Antibody Fv designs against ribosomal protein uL23

The target is the archaeal large ribosomal subunit protein uL23, whose residues appear without a prefix: MEKKARPASVWGAKKSAGRAAGRAETSSSFDPYAVLKAPLSTEKSIRQIEFENKLVFAVDRSATKRDVKRAVEQLFKVKVAAVNIQNAFQGTKRAYVRLASGSLASDVSADLGLI

The starting Fv has heavy (H:) and light (L:) chains, each numbered sequentially: VH: EVQLVESGGGLIQPGGSLRLSCVVSGFTVSGNRMSWIRQAPGKGLEWVSVIRISGVTLYADSVKGRFTISRDSSQNTLYLQMNSLRAEDTAVYYCARTKNYFDAWGQGTLVTVSS VL: DIQMTQSPSPLSASVGDRVTITCQASQDISSKLNWYQQKPGKAPKLLIHDASKLHAGVPSRFSGSGSGTDFTFTISSLQPEDIATYYCQQYYGLRWTFGGGTKVEIK

Backbone model:
Amino acid sequence: MEKKARPASVWGAKKSAGRAAGRAETSSSFDPYAVLKAPLSTEKSIRQIEFENKLVFAVDRSATKRDVKRAVEQLFKVKVAAVNIQNAFQGTKRAYVRLASGSLASDVSADLGLI
Amino acid sequence: EVQLVESGGGLIQPGGSLRLSCVVSGFTVSGNRMSWIRQAPGKGLEWVSVIRISGVTLYADSVKGRFTISRDSSQNTLYLQMNSLRAEDTAVYYCARTKNYFDAWGQGTLVTVSS
Amino acid sequence: DIQMTQSPSPLSASVGDRVTITCQASQDISSKLNWYQQKPGKAPKLLIHDASKLHAGVPSRFSGSGSGTDFTFTISSLQPEDIATYYCQQYYGLRWTFGGGTKVEIK
Repeated sequence: MEKKARPASVWGAKKSAGRAAGRAETSSSFDPYAVLKAPLSTEKSIRQIEFENKLVFAVDRSATKRDVKRAVEQLFKVKVAAVNIQNAFQGTKRAYVRLASGSLASDVSADLGLI
Repeated sequence: EVQLVESGGGLIQPGGSLRLSCVVSGFTVSGNRMSWIRQAPGKGLEWVSVIRISGVTLYADSVKGRFTISRDSSQNTLYLQMNSLRAEDTAVYYCARTKNYFDAWGQGTLVTVSS
Repeated sequence: DIQMTQSPSPLSASVGDRVTITCQASQDISSKLNWYQQKPGKAPKLLIHDASKLHAGVPSRFSGSGSGTDFTFTISSLQPEDIATYYCQQYYGLRWTFGGGTKVEIK
């Protein structure tokens, strides 16, 4: 069966079948500022910095755990161990970012002026 | 006595490049967060960039990809490399010591981008 | 980016008047807002940080209040040396932004 000369919609489907991420229209550049909006400095988040090695960010509503991990690692030059997403009422989304043992949330937080 | 002195401003054609310097005394450039802020003639203030104690840098969207903030701790000097200059980059450029606010400023250096 | 809208601009007042400048953020920025004074030909000078905290050496006639999206800067009794442009600035976001400025003039 001959594949058509490239009806754009049909040609790519076979080789991209089964991709879990649905990111077919990937741009050549990732913008971490589109993902991370602001660091949060509540009483709880400051305790999480010290005792849980976690940073808390307000993030874009469309941000995934993968996006947040990538943005944090890129902007702050750290390794991320885990990301948890909290969807808040009124369209705000928070990301709780635990850093790997070789990176300290307290250093990043001091660098950001949170502590 | 805290003192910040900017230099390197001047007249340049669109598409050109300039490097601004800010010589600091009274504190260490590497022990503080440092920013560039600009002000177009007759206009308001615009934050341009920060370099943090860790060396992590952030940029305003208007200059991202064209400007590079850097520092040299041995000379206690902050730099701003400006490439692909445009008419809208015409401004007085200030360097400033950065907390969660700007508590020490230089006198500014004028950059004019004009044909 | 977070947009900061200042009003009024310009503002004319007499010596001794109470002067009020407002700053509105495009989103909730908590109390992460600073106020600066800039006199002609000079670099800006920090007056108030974190919405209401007076910076060291700043006269007590300057004050600030607000949180969330709406902030107010007040000069309780305008003095001749207060002729300047005043800017608000947010530090809530990763990218920092200033208001457009309010020029205060003596009538």

Nothing here has been measured, and every structure and effect on binding is a computed prediction.

1. How is predicted binding affected by H:Val56Tyr, L:Tyr92Leu and L:Arg95Val together? Very negatively. In the parent sequence, H:Val56 in CDR-H2 rests against Phe76, while in CDR-L3, L:Tyr92 covers Ala38 and Leu40 and L:Arg95 lies against Tyr33. The variant cannot be placed reliably on the target, so its contacts are unknown and no single replacement can be blamed. The parent sequence stays.

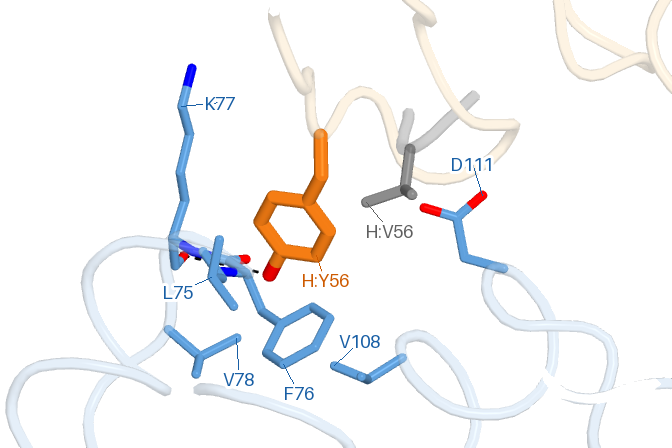
H:Val56Tyr near Leu75, Phe76 and Asp111, with the old side chain gray, the new one orange and the target's residues blue. The close-ups each come from a single predicted structure, whose polar contacts are dashed; the text counts only contacts that most of the models share.

2. What is the expected affinity change for the variant with H:Ile53Leu, H:Asn100Asp and L:Gly93Asp? A large decrease. Beforehand, the H:Ile53 backbone hydrogen-bonds to Asp111, H:Asn100 in CDR-H3 bonds to the Gly113 backbone, and L:Gly93 grazes Lys37 and Ala38. No dependable complex emerges afterward. Aspartate cannot donate a side-chain hydrogen bond as asparagine does, which may matter, but the replacements are tested together and dropped together.

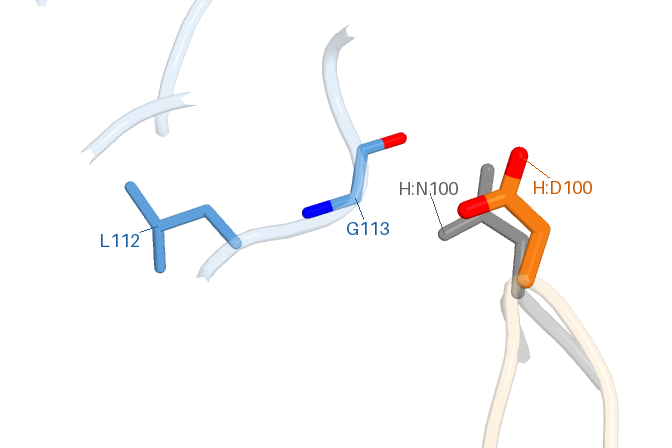
H:Asn100Asp laid onto the parent sequence's pose, beside Leu112 and Gly113.

3. Is the L:Ser30Gly variant predicted to bind the target less or more avidly than the parent sequence? About equally avidly. Neither serine nor glycine makes lasting contact with the target from this CDR-L1 position, which probably explains the indifference. Elsewhere, the framework residue H:Lys64 loses its contact with Tyr33. The replacement is not kept.

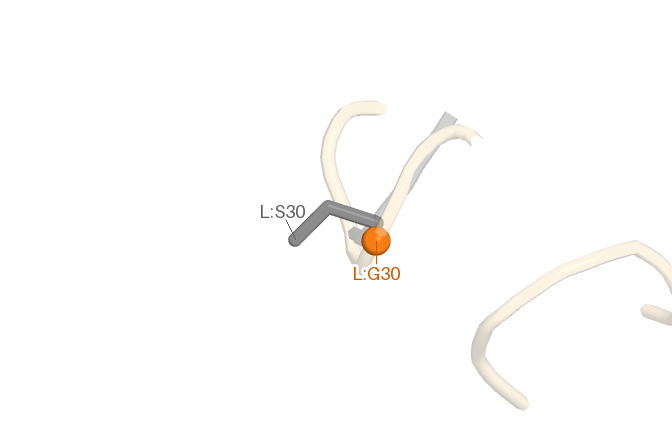
L:Ser30Gly, with no target residue near enough to be drawn.

4. Would H:Ile53Leu alone be a predicted gain or loss for binding? Neither one. This CDR-H2 residue bonds to Asp111 through its backbone, which leucine does just as isoleucine did. H:Arg33 in CDR-H1 loses its hydrogen bond to the Leu112 backbone at no evident cost. The parent sequence stays, and the loss in design 2 now seems to involve one or both aspartates.

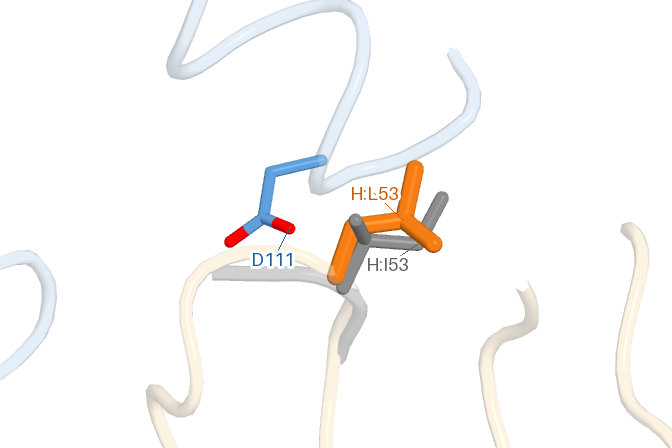
H:Ile53Leu beside Asp111.

5. Does L:Leu94Val do anything to predicted binding at all? Yes, it weakens it greatly. L:Leu94 in CDR-L3 nestles against Leu36 and Pro39, and its backbone hydrogen-bonds to that of Lys37 in a target strand. With valine, the binder finds no convincing position. A shorter side chain that branches next to the backbone may fit this hydrophobic site poorly, so leucine stays.

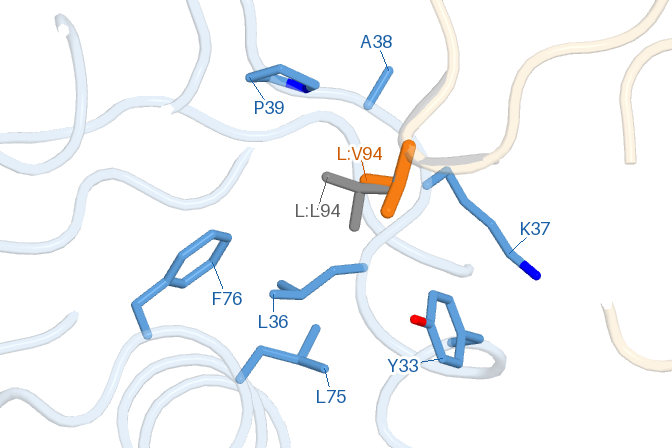
L:Leu94Val laid onto the parent sequence's pose, near Leu36, Lys37 and Pro39.

6. Would a variant with H:Ile53Leu, H:Leu58Ile and L:Leu94Ile be expected to bind more weakly or more strongly than the parent sequence? Much more weakly, most likely. The original residues supply the backbone bond to Asp111, a CDR-H2 contact with Tyr33 and the fit against Leu36 and Pro39, respectively. The variant's placement is too uncertain to show what survives. H:Ile53Leu is neutral alone, so suspicion falls on the new isoleucines, which match leucine in size but branch as valine does. All are discarded.

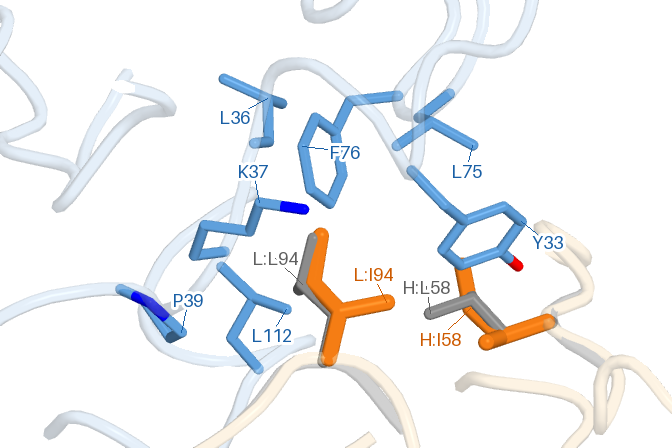
L:Leu94Ile and H:Leu58Ile laid onto the parent sequence's pose, near Tyr33, Leu36, Pro39 and Leu75.

7. How is modelled binding affected by H:Ser54Phe, L:Lys32Phe and L:Leu94Phe? Very negatively. In the parent sequence, H:Ser54 in CDR-H2 bonds to Asp111 through both backbone and side chain, L:Lys32 in CDR-L1 bonds to Ser41, and L:Leu94 sits against the strand. Phenylalanine adds bulk and cannot reproduce those side-chain hydrogen bonds. Without a trustworthy complex the cause stays open, and nothing is carried forward.

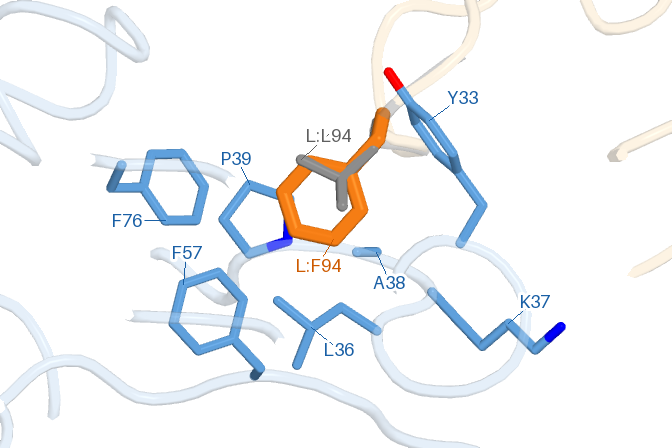
L:Leu94Phe laid onto the parent sequence's pose, near Tyr33, Leu36, Pro39 and Phe76.

8. What is the expected affinity change for H:Arg33Gln, H:Arg52Leu and L:Leu94Trp combined? A decrease. The hydrogen bond from position H:33 moves from the backbone of Leu112 to that of Asp111, and H:Leu52 touches Asp111 without reaching Leu112 as the arginine did. L:Trp94 spreads over Tyr33, Leu36 through Pro39, Phe57, Phe76 and Leu112, and bonds to the Leu36 backbone in place of Lys37. The binder shifts, and L:Lys32 lets go of Ser41. The broader contact may come at the price of the overall fit, though no replacement is isolated. The parent sequence stays.

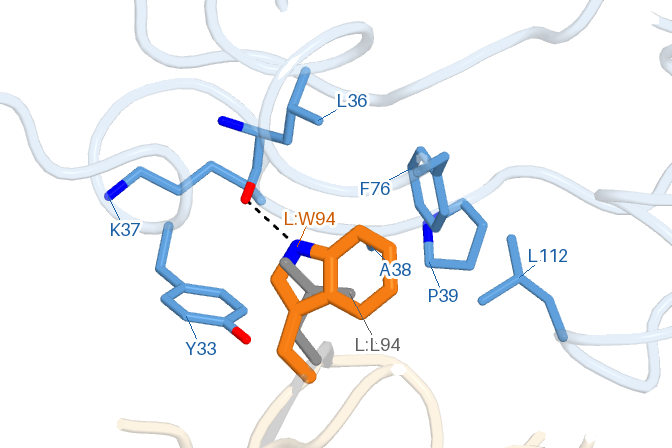
L:Leu94Trp with the old binder laid onto the new pose, among Tyr33, Leu36, Pro39, Phe76 and Leu112.

9. Is the H:Arg52Tyr variant predicted to bind less or more avidly than the parent sequence? Far more avidly. In CDR-H2, tyrosine lies against Asp111 and Leu112, just as arginine did. H:Arg33 switches its bond from the Leu112 backbone to that of Asp111, while the bonds from H:Ile53 to Asp111 and from L:Lys32 to Ser41 disappear. These contacts do not explain the gain. Arginine formed no salt bridge with Asp111, so shedding a long, charged side chain with no partner may be what helps. This design becomes the parent sequence.

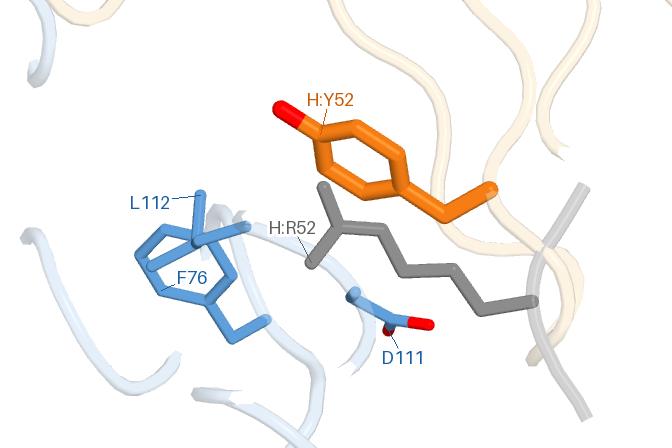
H:Arg52Tyr beside Phe76, Asp111 and Leu112.

10. Would H:Ser54Gln be a gain or a loss for predicted binding? A large loss. Glutamine preserves the backbone bond to Asp111, but its side chain merely leans on the aspartate where the serine hydroxyl formed a hydrogen bond. The site appears to need a short donor, and polarity alone is not enough. Serine stays.

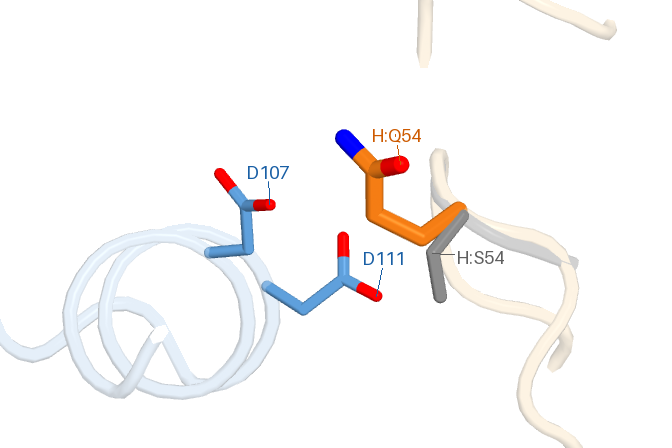
H:Ser54Gln near Asp107 and Asp111.

11. Does L:Arg95Ile do anything to modelled binding? Yes, it weakens it sharply. Isoleucine still touches Tyr33, as arginine did, but the binder settles into a different position. Arginine's reach and flat, positively charged tip can suit an aromatic ring, and a compact hydrocarbon may be a poor substitute. The replacement is dropped.

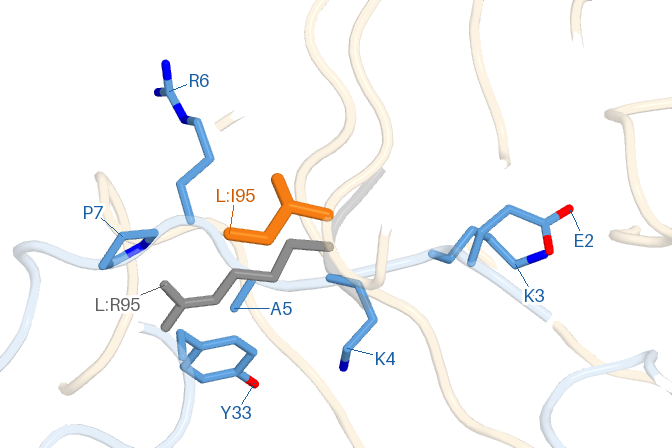
L:Arg95Ile with Tyr33 and the target's stretch from Glu2 to Pro7.

12. Would the L:Arg95Leu variant be expected to bind more weakly or more strongly than the parent sequence? More weakly, most likely, though the drop is smaller than with isoleucine. Leucine also keeps the contact with Tyr33, and L:Lys32 regains its bond to Ser41, so the contacts alone do not account for the loss. Both results suggest that arginine offers more here than hydrophobic surface, and it stays.

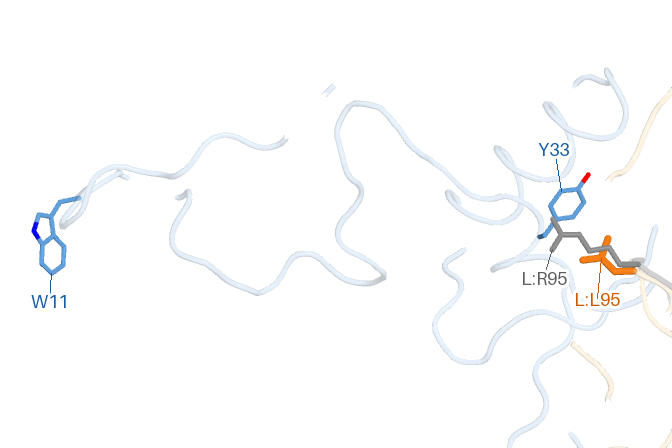
L:Arg95Leu near Trp11 and Tyr33.

13. How is predicted binding affected by H:Arg33Trp, H:Thr57Gly and L:Gly93Tyr? Negatively. Tryptophan rests on Asp111 and Gly113 but gives up arginine's hydrogen bond to the Asp111 backbone. Glycine removes a faint CDR-H2 contact with Tyr33. L:Tyr93 presses against Lys37 and Ala38, which glycine only brushed, while its neighbor L:Tyr92 loses Leu40. The added aromatic surface apparently fails to repay these losses, though their shares are unknown. The parent sequence is unchanged.

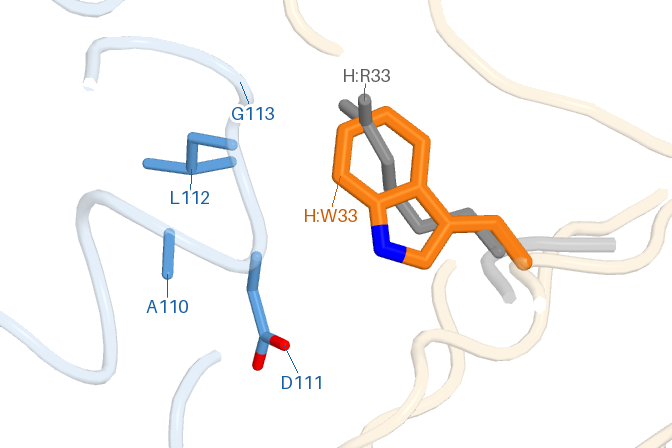
H:Arg33Trp beside Asp111, Leu112 and Gly113.

14. What is the expected affinity change for H:Tyr52Ser, H:Ile53Leu and L:Tyr92Phe together? An increase. H:Ser52 gives up tyrosine's contact with Leu112 but stays against Asp111 and adds a hydrogen bond to it. H:Val56 now reaches Asp111 too, and H:Arg33 returns from the Asp111 backbone to that of Leu112. H:Leu53 only skims Asp111, like the isoleucine before it, and L:Phe92 covers Ala38 and Leu40 as tyrosine did. A smaller residue at H:52 may let the loop close around the aspartate, but that replacement is not tested alone. All three enter the new parent sequence.

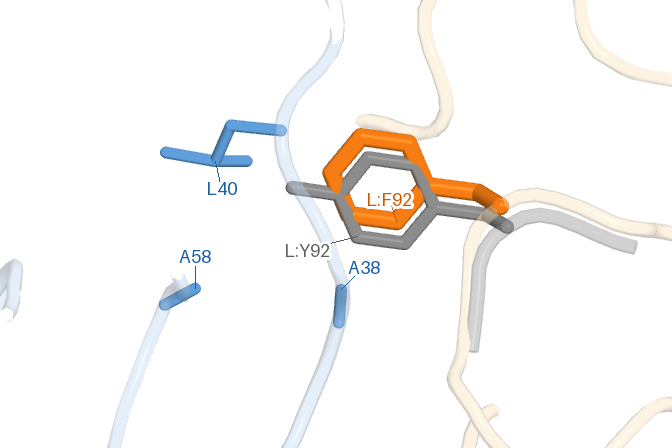
L:Tyr92Phe near Ala38, Leu40 and Ala58.

15. Is the L:Phe92Tyr variant predicted to bind less or more avidly than the parent sequence? About equally avidly. With its hydroxyl restored, the ring keeps Ala38 and loses Leu40. Either aromatic residue seems adequate, which suggests that the gain in design 14 comes from the heavy chain. Phenylalanine stays.

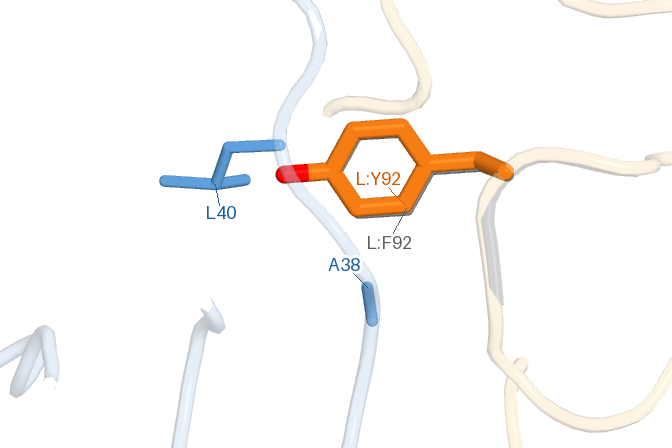
L:Phe92Tyr beside Ala38 and Leu40.

16. Would H:Ser52Ala be a predicted gain or loss for binding? Neither one. Alanine remains against Asp111 without serine's hydrogen bond, while H:Arg33 gains a bond to the Asp111 backbone and the H:Leu53 backbone also bonds to that residue. The neighbors may compensate, and small size seems to matter more here than the hydroxyl. Serine stays.

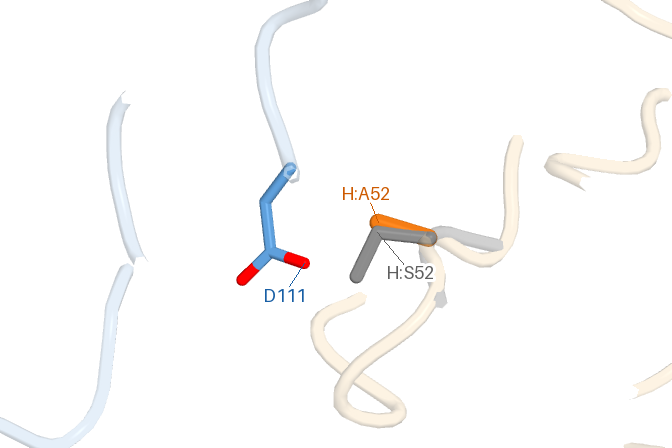
H:Ser52Ala beside Asp111.

The best overall is design 14, which carries H:Arg52Ser, H:Ile53Leu and L:Tyr92Phe relative to the start and is predicted to bind far better, with a confidently modelled interface: VH: EVQLVESGGGLIQPGGSLRLSCVVSGFTVSGNRMSWIRQAPGKGLEWVSVISLSGVTLYADSVKGRFTISRDSSQNTLYLQMNSLRAEDTAVYYCARTKNYFDAWGQGTLVTVSS VL: DIQMTQSPSPLSASVGDRVTITCQASQDISSKLNWYQQKPGKAPKLLIHDASKLHAGVPSRFSGSGSGTDFTFTISSLQPEDIATYYCQQYFGLRWTFGGGTKVEIK

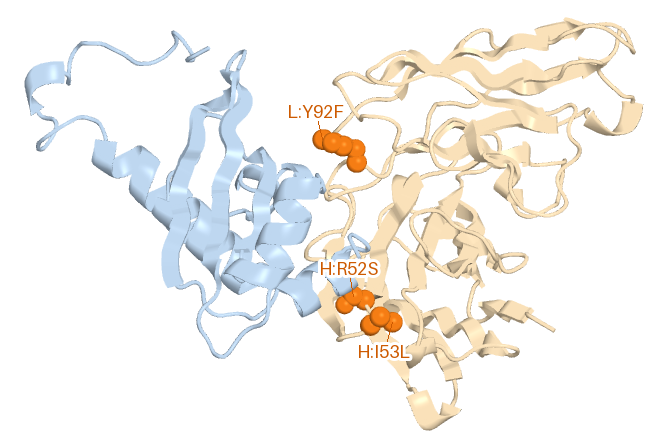
The whole final complex, with the target pale blue, the binder pale orange and the side chains that differ from the start as orange spheres.

The predictions favor a binder that surrounds the target's helical Asp111 with small side chains: serine at H:54 for its hydrogen bond, and serine or alanine at H:52. Nearby, H:Arg33 and H:Asn100 bond to the backbone of Leu112 and Gly113, while H:Val56 meets Phe76 and Asp111.

Around Tyr33, they favor arginine at L:95, in a setting where H:Leu58 touches Tyr33 and Leu75, the H:Tyr59 backbone bonds to Tyr33, and H:Lys64 forms a salt bridge with Asp31. Along the target's strand, they favor leucine at L:94, with its backbone bonded to Lys37, and an aromatic ring at L:92 over Ala38. Positions H:53 and L:30 tolerate the conservative replacements tried.

The clearest things to avoid, by these predictions, are arginine at H:52, glutamine at H:54, valine at L:94, and isoleucine or leucine at L:95. Isoleucine and large rings at L:94 also fare poorly, though only combinations test them, and wider contact alone is no sign of better predicted binding.